The target is a Fic/DOC family protein from Lachnospiraceae, possibly a single domain of it. The site lies across several helices and adjoining loops, including the end of the chain.

Target sequence: MPYQTFGGADLFPNIYDKAVRYLFGFATNQVFRDGNKRTAAITMLVFLHFNDIELDISSSELAQVTLDVANKKLTEEQVKQFLIKHTI

Starting antibody Fv: VH: QVQLQQSGAELAKPGASVNLSCKASGYTFTGYKIHWVKQRPGQGLEWIGYIRAKDGYISYNQQFKDKATLTADKSSSTAYMQLSRLTYEDSSVYYCARIGLGGDYSSYGLAVWGTGTTVTVSS VL: DVLMTQIPLSLPVSLGDQASISCRSSQNLDETYTSPLLEWYLQKPGQSPKLLIYKVSNRASGVPDRFSGSGSGTDFTLKISRVEAEDLGVYYCFQRVQDPSTFGSGTKLEIK

The predicted pose of the binder on its target:
Amino acid sequence: MPYQTFGGADLFPNIYDKAVRYLFGFATNQVFRDGNKRTAAITMLVFLHFNDIELDISSSELAQVTLDVANKKLTEEQVKQFLIKHTI
Amino acid sequence: QVQLQQSGAELAKPGASVNLSCKASGYTFTGYKIHWVKQRPGQGLEWIGYIRAKDGYISYNQQFKDKATLTADKSSSTAYMQLSRLTYEDSSVYYCARIGLGGDYSSYGLAVWGTGTTVTVSS
Amino acid sequence: DVLMTQIPLSLPVSLGDQASISCRSSQNLDETYTSPLLEWYLQKPGQSPKLLIYKVSNRASGVPDRFSGSGSGTDFTLKISRVEAEDLGVYYCFQRVQDPSTFGSGTKLEIK
Repeated sequence: MPYQTFGGADLFPNIYDKAVRYLFGFATNQVFRDGNKRTAAITMLVFLHFNDIELDISSSELAQVTLDVANKKLTEEQVKQFLIKHTI
Repeated sequence: QVQLQQSGAELAKPGASVNLSCKASGYTFTGYKIHWVKQRPGQGLEWIGYIRAKDGYISYNQQFKDKATLTADKSSSTAYMQLSRLTYEDSSVYYCARIGLGGDYSSYGLAVWGTGTTVTVSS
Repeated sequence: DVLMTQIPLSLPVSLGDQASISCRSSQNLDETYTSPLLEWYLQKPGQSPKLLIYKVSNRASGVPDRFSGSGSGTDFTLKISRVEAEDLGVYYCFQRVQDPSTFGSGTKLEIK
């Protein structure tokens, strides 16, 4: 996983990188078509929750993000910045 | 029950530094960003930045990155803002705030505010 | 940086009037997956700001239904259907869509 470093410290926490990888991995895996987008969104939200990160975005709104990930309309960096932006 | 309790008024000379505190209670401190906002006497609100209490990540308004240093102490549930090289233009009320979501809140905006700390820079 | 321009800067009213406050952003604030993070605050003299509206049109807890927000893109409006004495003060719009987050210049709602 690539890091960005400023002054010898990480600028982006590992938690968001892991969340993004989970969403991309789950969303692009076509094994479970029905409900897969909502399941991926909920899984990522649960991971973030156990790491004390809550978003101001609902699971239904995240399902649309998941759809766009599956359709290759979003990059990992775009999703990461979206999650950071919407962290309370 | 959720509260942000800010430190008392500061009187400082030009060139000095002050350290303002924002003590959180009634919630899990590491679950929220703490935002800081400046208001000069009789003027509007200016967003300074936030600190993510979980890991110390900071987003600054670039206007303030050489003026303000944001930190958080998880053990005391307290966010701090140090203002350096004070000038008369730094005389203001400084607020801390957090998003109102979580617990009994249903709001995604900054619903929880401290009462503000007045900093006066005077010779 | 996104400049938030509020109109009017001062809004004198009689109690019971409808009031309308405009906030225009220098850049489009639309978001693809959610309503924009566009908020309205009321600040009374000597007090901290109080959240009224979040995500353009959602009232915060405890805010009376005489307050409503609307808008999209670059144009946002706060309306008060019947102004009461407790509504007097300075209103600010605030965007958290693009860093740095920015406040509008403020609109003072005051008695004629």

H: and L: mark the antibody's heavy and light chains, each numbered sequentially; target residues have no prefix. Every structure and ranking here is computed, so effects on binding are predictions rather than measurements. The starting design is the first lead.

What happens with H:I99Y and L:Y33F? The variant ranks far worse. In the lead, H:Ile99 in CDR-H3 touches Ile88, while L:Tyr33 in CDR-L1 lies against Gln64, Val65, Asp68, Leu74 and Phe82 and hydrogen-bonds to Asp68. Phenylalanine lacks the hydroxyl, and tyrosine may crowd Ile88, but no reliable pose emerges to test either idea.

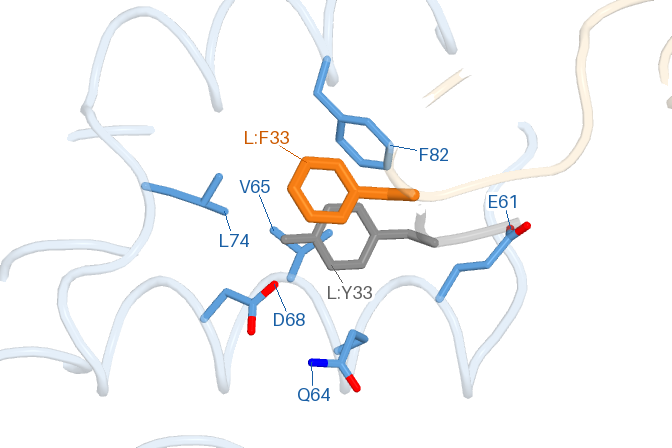
L:Y33F near Val65, Asp68 and Phe82, with the old side chain gray, the new one orange and target residues blue. Dashes in these pictures mark polar contacts in a single prediction; the description keeps to bonds found in a majority of the models.

How do H:R52N and H:D55E in CDR-H2 fare? They rank better and become the current lead. H:Arg52 rested on Tyr16, whereas asparagine only grazes Phe12 and Thr87. H:Asp55 had no stable contact, but the longer glutamate reaches Phe12 and Tyr16. That reach may help, though the pose also shifts and L:Glu31 loses its hydrogen bond to His86.

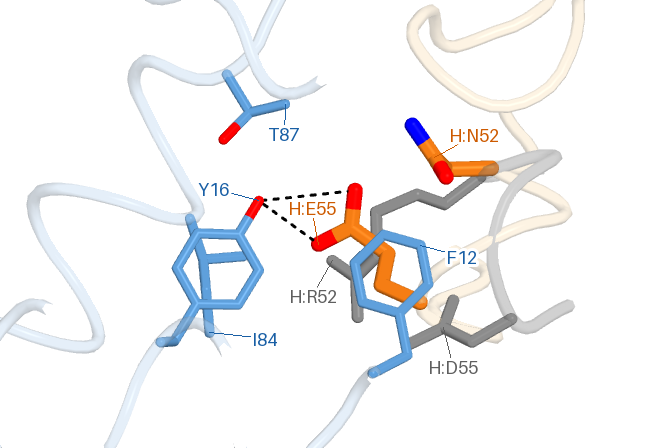
H:D55E and H:R52N near Phe12, Tyr16 and Thr87, with the old binder laid onto the new pose.

What about H:I99L with L:T34S? This pair ranks worse. Leucine still meets Ile88, but serine gives up threonine's packing on Ile57 and hydrogen bond to Glu61, perhaps because threonine's methyl helped seat it. The binder moves, and H:Lys33 loses its backbone hydrogen bond with Ile88.

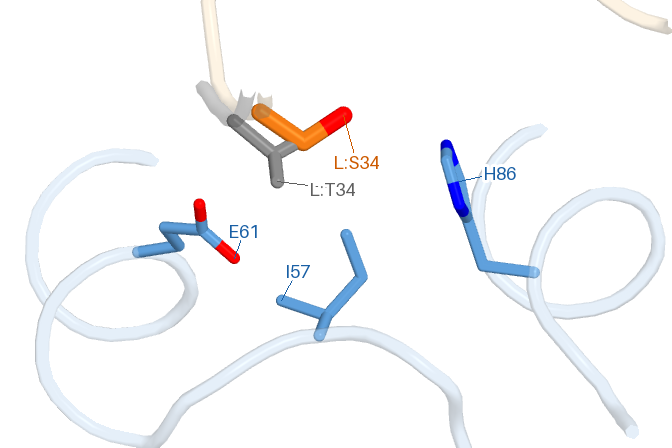
L:T34S beside Ile57, Glu61 and His86.

Where do H:K54N and H:L101S leave the design? It ranks better, and both mutations carry forward. In CDR-H2, a salt bridge to Asp52 gives way to a hydrogen bond with the Asn51 backbone. H:Leu101 in CDR-H3 had no stable contact in the lead; serine brushes Glu54 and Ile88. As the pose shifts, the H:Gly102 backbone and H:Tyr108 gain hydrogen bonds to Glu54, a plausible source of the improvement.

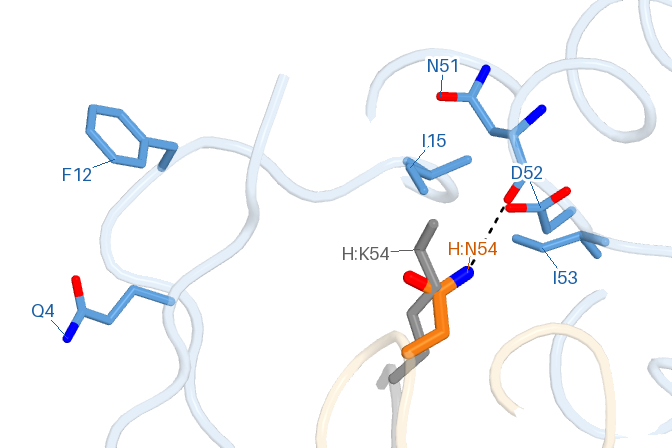
H:K54N near Asn51, Asp52 and Ile53.

What follows from H:T30I and H:N52P? The ranking is about the same, so the lead stays. H:Thr30 in CDR-H1 only skimmed Asp52, and H:Asn52 only skimmed Thr87, suggesting little was at stake. Neither replacement holds a contact, and H:Glu55 slips off Tyr16.

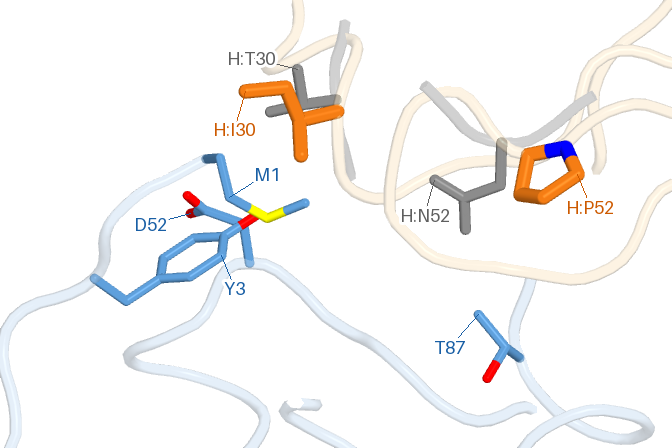
H:T30I and H:N52P with Asp52 and Thr87.

How does a variant with H:Y108H and L:Y33M compare? It ranks far worse. H:Tyr108 hydrogen-bonded to Glu54 and packed against Asp56 and Ile88, while L:Tyr33 covered the patch around Val65 and bonded to Asp68. Histidine is shorter, and methionine has neither ring nor hydroxyl. Either could matter, but the variant has no dependable pose.

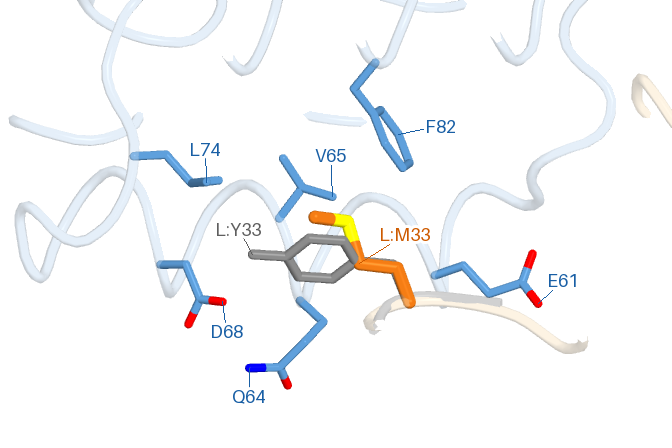
L:Y33M near Val65, Asp68 and Phe82, with the variant laid onto the earlier design's pose.

What do H:Y57L and L:T32K bring? The variant ranks better and takes over as the current lead. In CDR-H2, leucine keeps tyrosine's contact with Ile84 and adds Tyr16. In CDR-L1, lysine forms a salt bridge with Asp68 where threonine had no stable partner. L:Glu31 also regains its bond to His86. Both greasy packing and charge pairing may contribute.

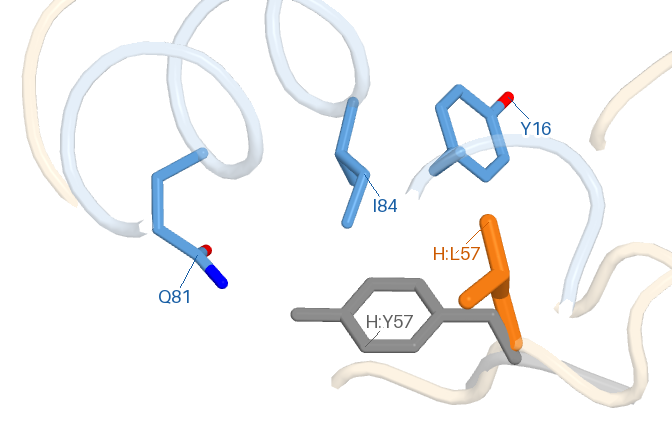
H:Y57L with Tyr16, Gln81 and Ile84.

What is the effect of H:Y50R and L:Y33W? Together they rank far worse. Tryptophan keeps tyrosine's contacts, including the Asp68 hydrogen bond, and adds Leu74. In CDR-H2, arginine loses tyrosine's light touch on Ile84. The pose shifts, separating H:Glu55 from Ile15, H:Leu57 from Tyr16 and H:Gly102 from Glu54. These wider losses may explain the fall, and either mutation could cause them.

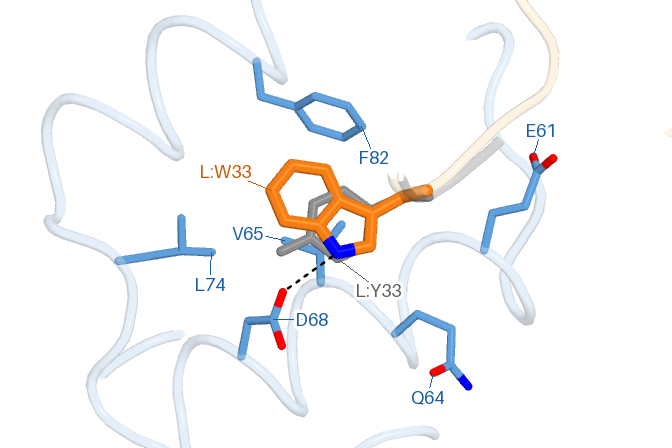
L:Y33W among Val65, Asp68, Leu74 and Phe82.

How about H:E55L and L:E31D? The variant ranks roughly level, and neither is kept. Leucine leans on Ile53 instead of Ile15 and Tyr16, perhaps an even trade. The shorter aspartate in CDR-L1 preserves the Lys85 salt bridge but drops the His86 hydrogen bond, and L:Lys32 comes near the like-charged Lys73.

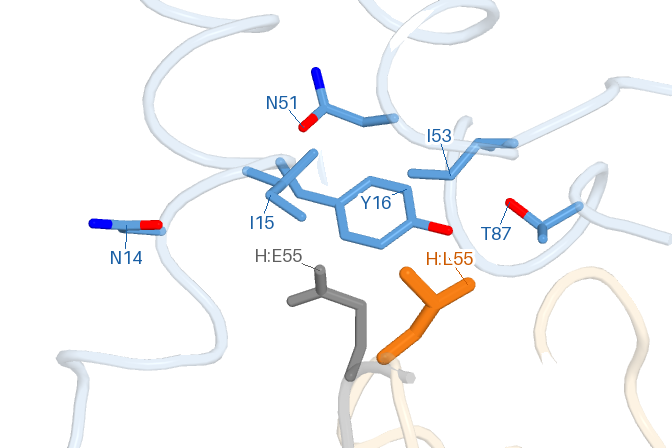
H:E55L near Ile15, Tyr16 and Ile53.

What comes of H:G31N and H:G102H? The ranking hardly moves, leaving the lead in place. In CDR-H1, asparagine packs against Asp52, which glycine only grazed along with Ile88. Histidine keeps glycine's hydrogen bond to Glu54; because it comes from the backbone, it need not depend on the side chain.

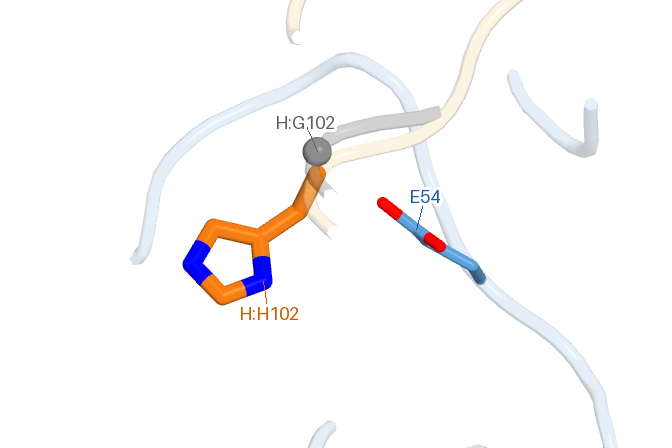
H:G102H beside Glu54.

And H:G102R with L:K32R? They rank about even with the lead and are not adopted. H:Arg102 retains the backbone bond to Glu54 and adds packing there. L:Arg32 pairs with Asp68 as lysine did, but sits near Lys73, and L:Glu31 lets go of His86. The gains and losses may cancel.

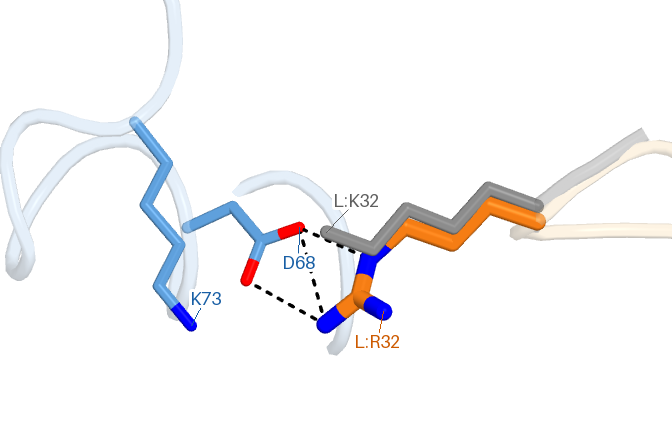
L:K32R with Asp68 and Lys73.

How do H:S101T and L:Y33K perform? They rank far worse, with no reliable pose. H:Ser101 made only glancing contact with Glu54 and Ile88, and threonine adds just a methyl. Suspicion therefore leans toward lysine, which could pair with Asp68 but replaces a ring with a flexible, charged chain beside Val65 and Phe82.

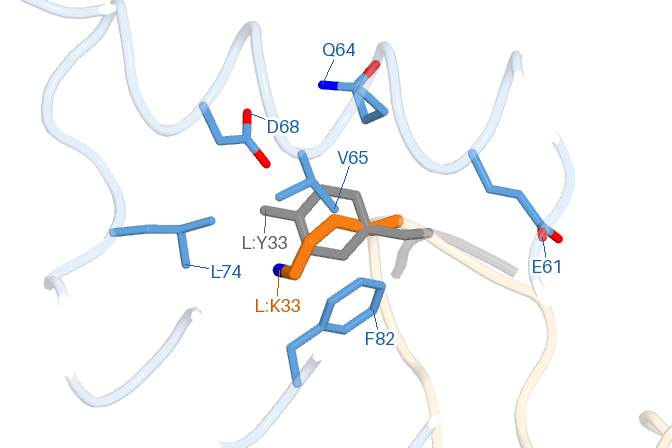
L:Y33K near Val65, Asp68 and Phe82.

What results from H:G102S and L:Y33N? This variant ranks worse. Serine keeps the backbone bond to Glu54 and adds one from its side chain. Asparagine still hydrogen-bonds to Asp68 and touches Gln64 and Val65, but loses tyrosine's packing on Asp68 and Phe82. L:Glu31 also releases His86. Hydrogen bonding alone seems not to replace the ring.

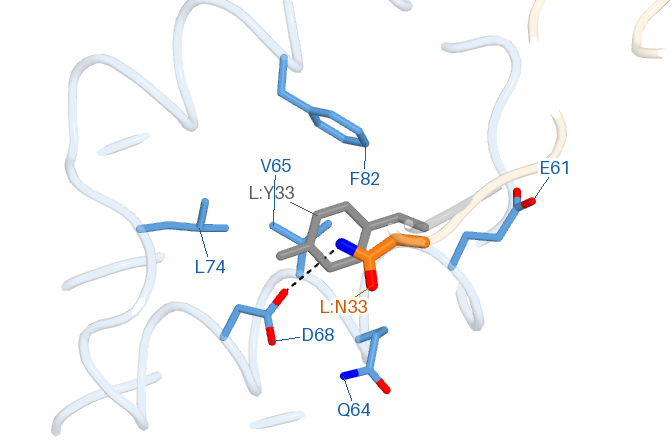
L:Y33N with Gln64, Val65, Asp68 and Phe82.

Where do H:S101A and L:S35T land? They rank much like the lead, which stands. Alanine settles against Ile88, which serine only brushed, but H:Gly102 loses its bond to Glu54, possibly offsetting that. In CDR-L1, threonine skims Glu61 just as serine did.

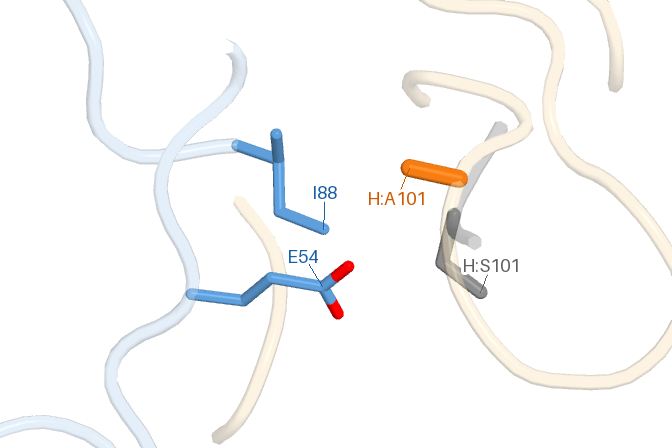
H:S101A near Glu54 and Ile88.

What happens with H:E55H and L:R96Y? The pair ranks worse. Histidine leaves Ile15 and Tyr16 for Phe12, Ile53 and a hydrogen bond to the Asn51 backbone. In CDR-L3, arginine grazed Asp56 and Lys85; tyrosine grazes only Lys85. The pose shifts, L:Lys32 nears Lys73, and both H:Gly102 and H:Tyr108 lose their bonds to Glu54, which may be the main cost.

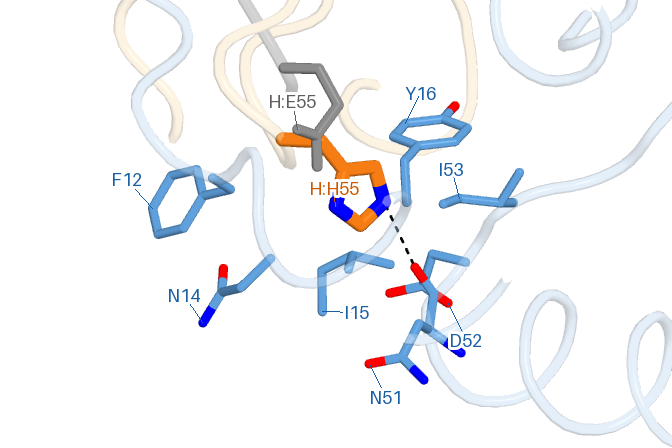
H:E55H near Phe12, Tyr16, Asn51 and Ile53.

The best design overall carries H:R52N, H:K54N, H:D55E, H:Y57L, H:L101S and L:T32K. It ranks far better than the start, and its predicted interface is moderately confident.

Final sequence: VH: QVQLQQSGAELAKPGASVNLSCKASGYTFTGYKIHWVKQRPGQGLEWIGYINANEGLISYNQQFKDKATLTADKSSSTAYMQLSRLTYEDSSVYYCARIGSGGDYSSYGLAVWGTGTTVTVSS VL: DVLMTQIPLSLPVSLGDQASISCRSSQNLDEKYTSPLLEWYLQKPGQSPKLLIYKVSNRASGVPDRFSGSGSGTDFTLKISRVEAEDLGVYYCFQRVQDPSTFGSGTKLEIK

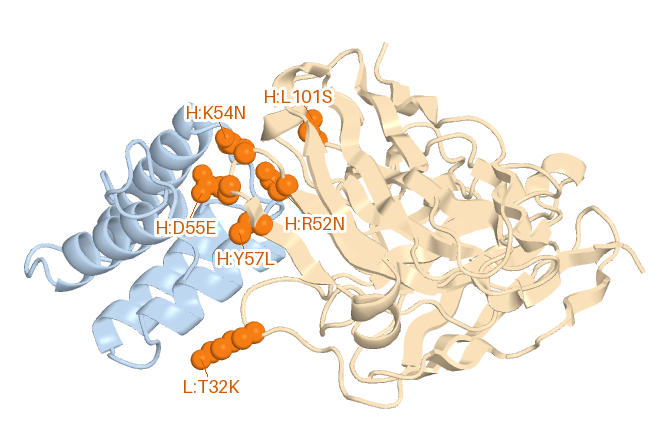
The final complex, with the target pale blue, the binder pale orange and side chains that differ from the start as orange spheres.

What does this target want from a binder? Since mutations came in pairs, each preference is an inference. On the light chain, the predictions favor L:Tyr33 covering Val65 and Phe82 while hydrogen-bonding to Asp68, with a positive residue at L:32 to pair with that same aspartate. They also favor an acid at L:31 for Lys85 and threonine at L:34 for Ile57 and Glu61. L:Lys55 pairs with Asp56, though it is never varied.

On the heavy chain, the modelled interface surrounds Ile88 with H:Tyr32, H:Lys33, H:Ile99 and H:Tyr108, and H:Lys33 also bonds to the nearby target backbone. The predictions favor leucine at H:57 against Tyr16 and Ile84, glutamate or leucine at H:55, a small residue at H:101, and hydrogen bonds to Glu54 from H:Tyr108 and the backbone of H:102, where even large side chains are tolerated. They argue against replacing L:Tyr33, since every variant that does so ranks worse or far worse, and against changes that pull several heavy-chain contacts away at once.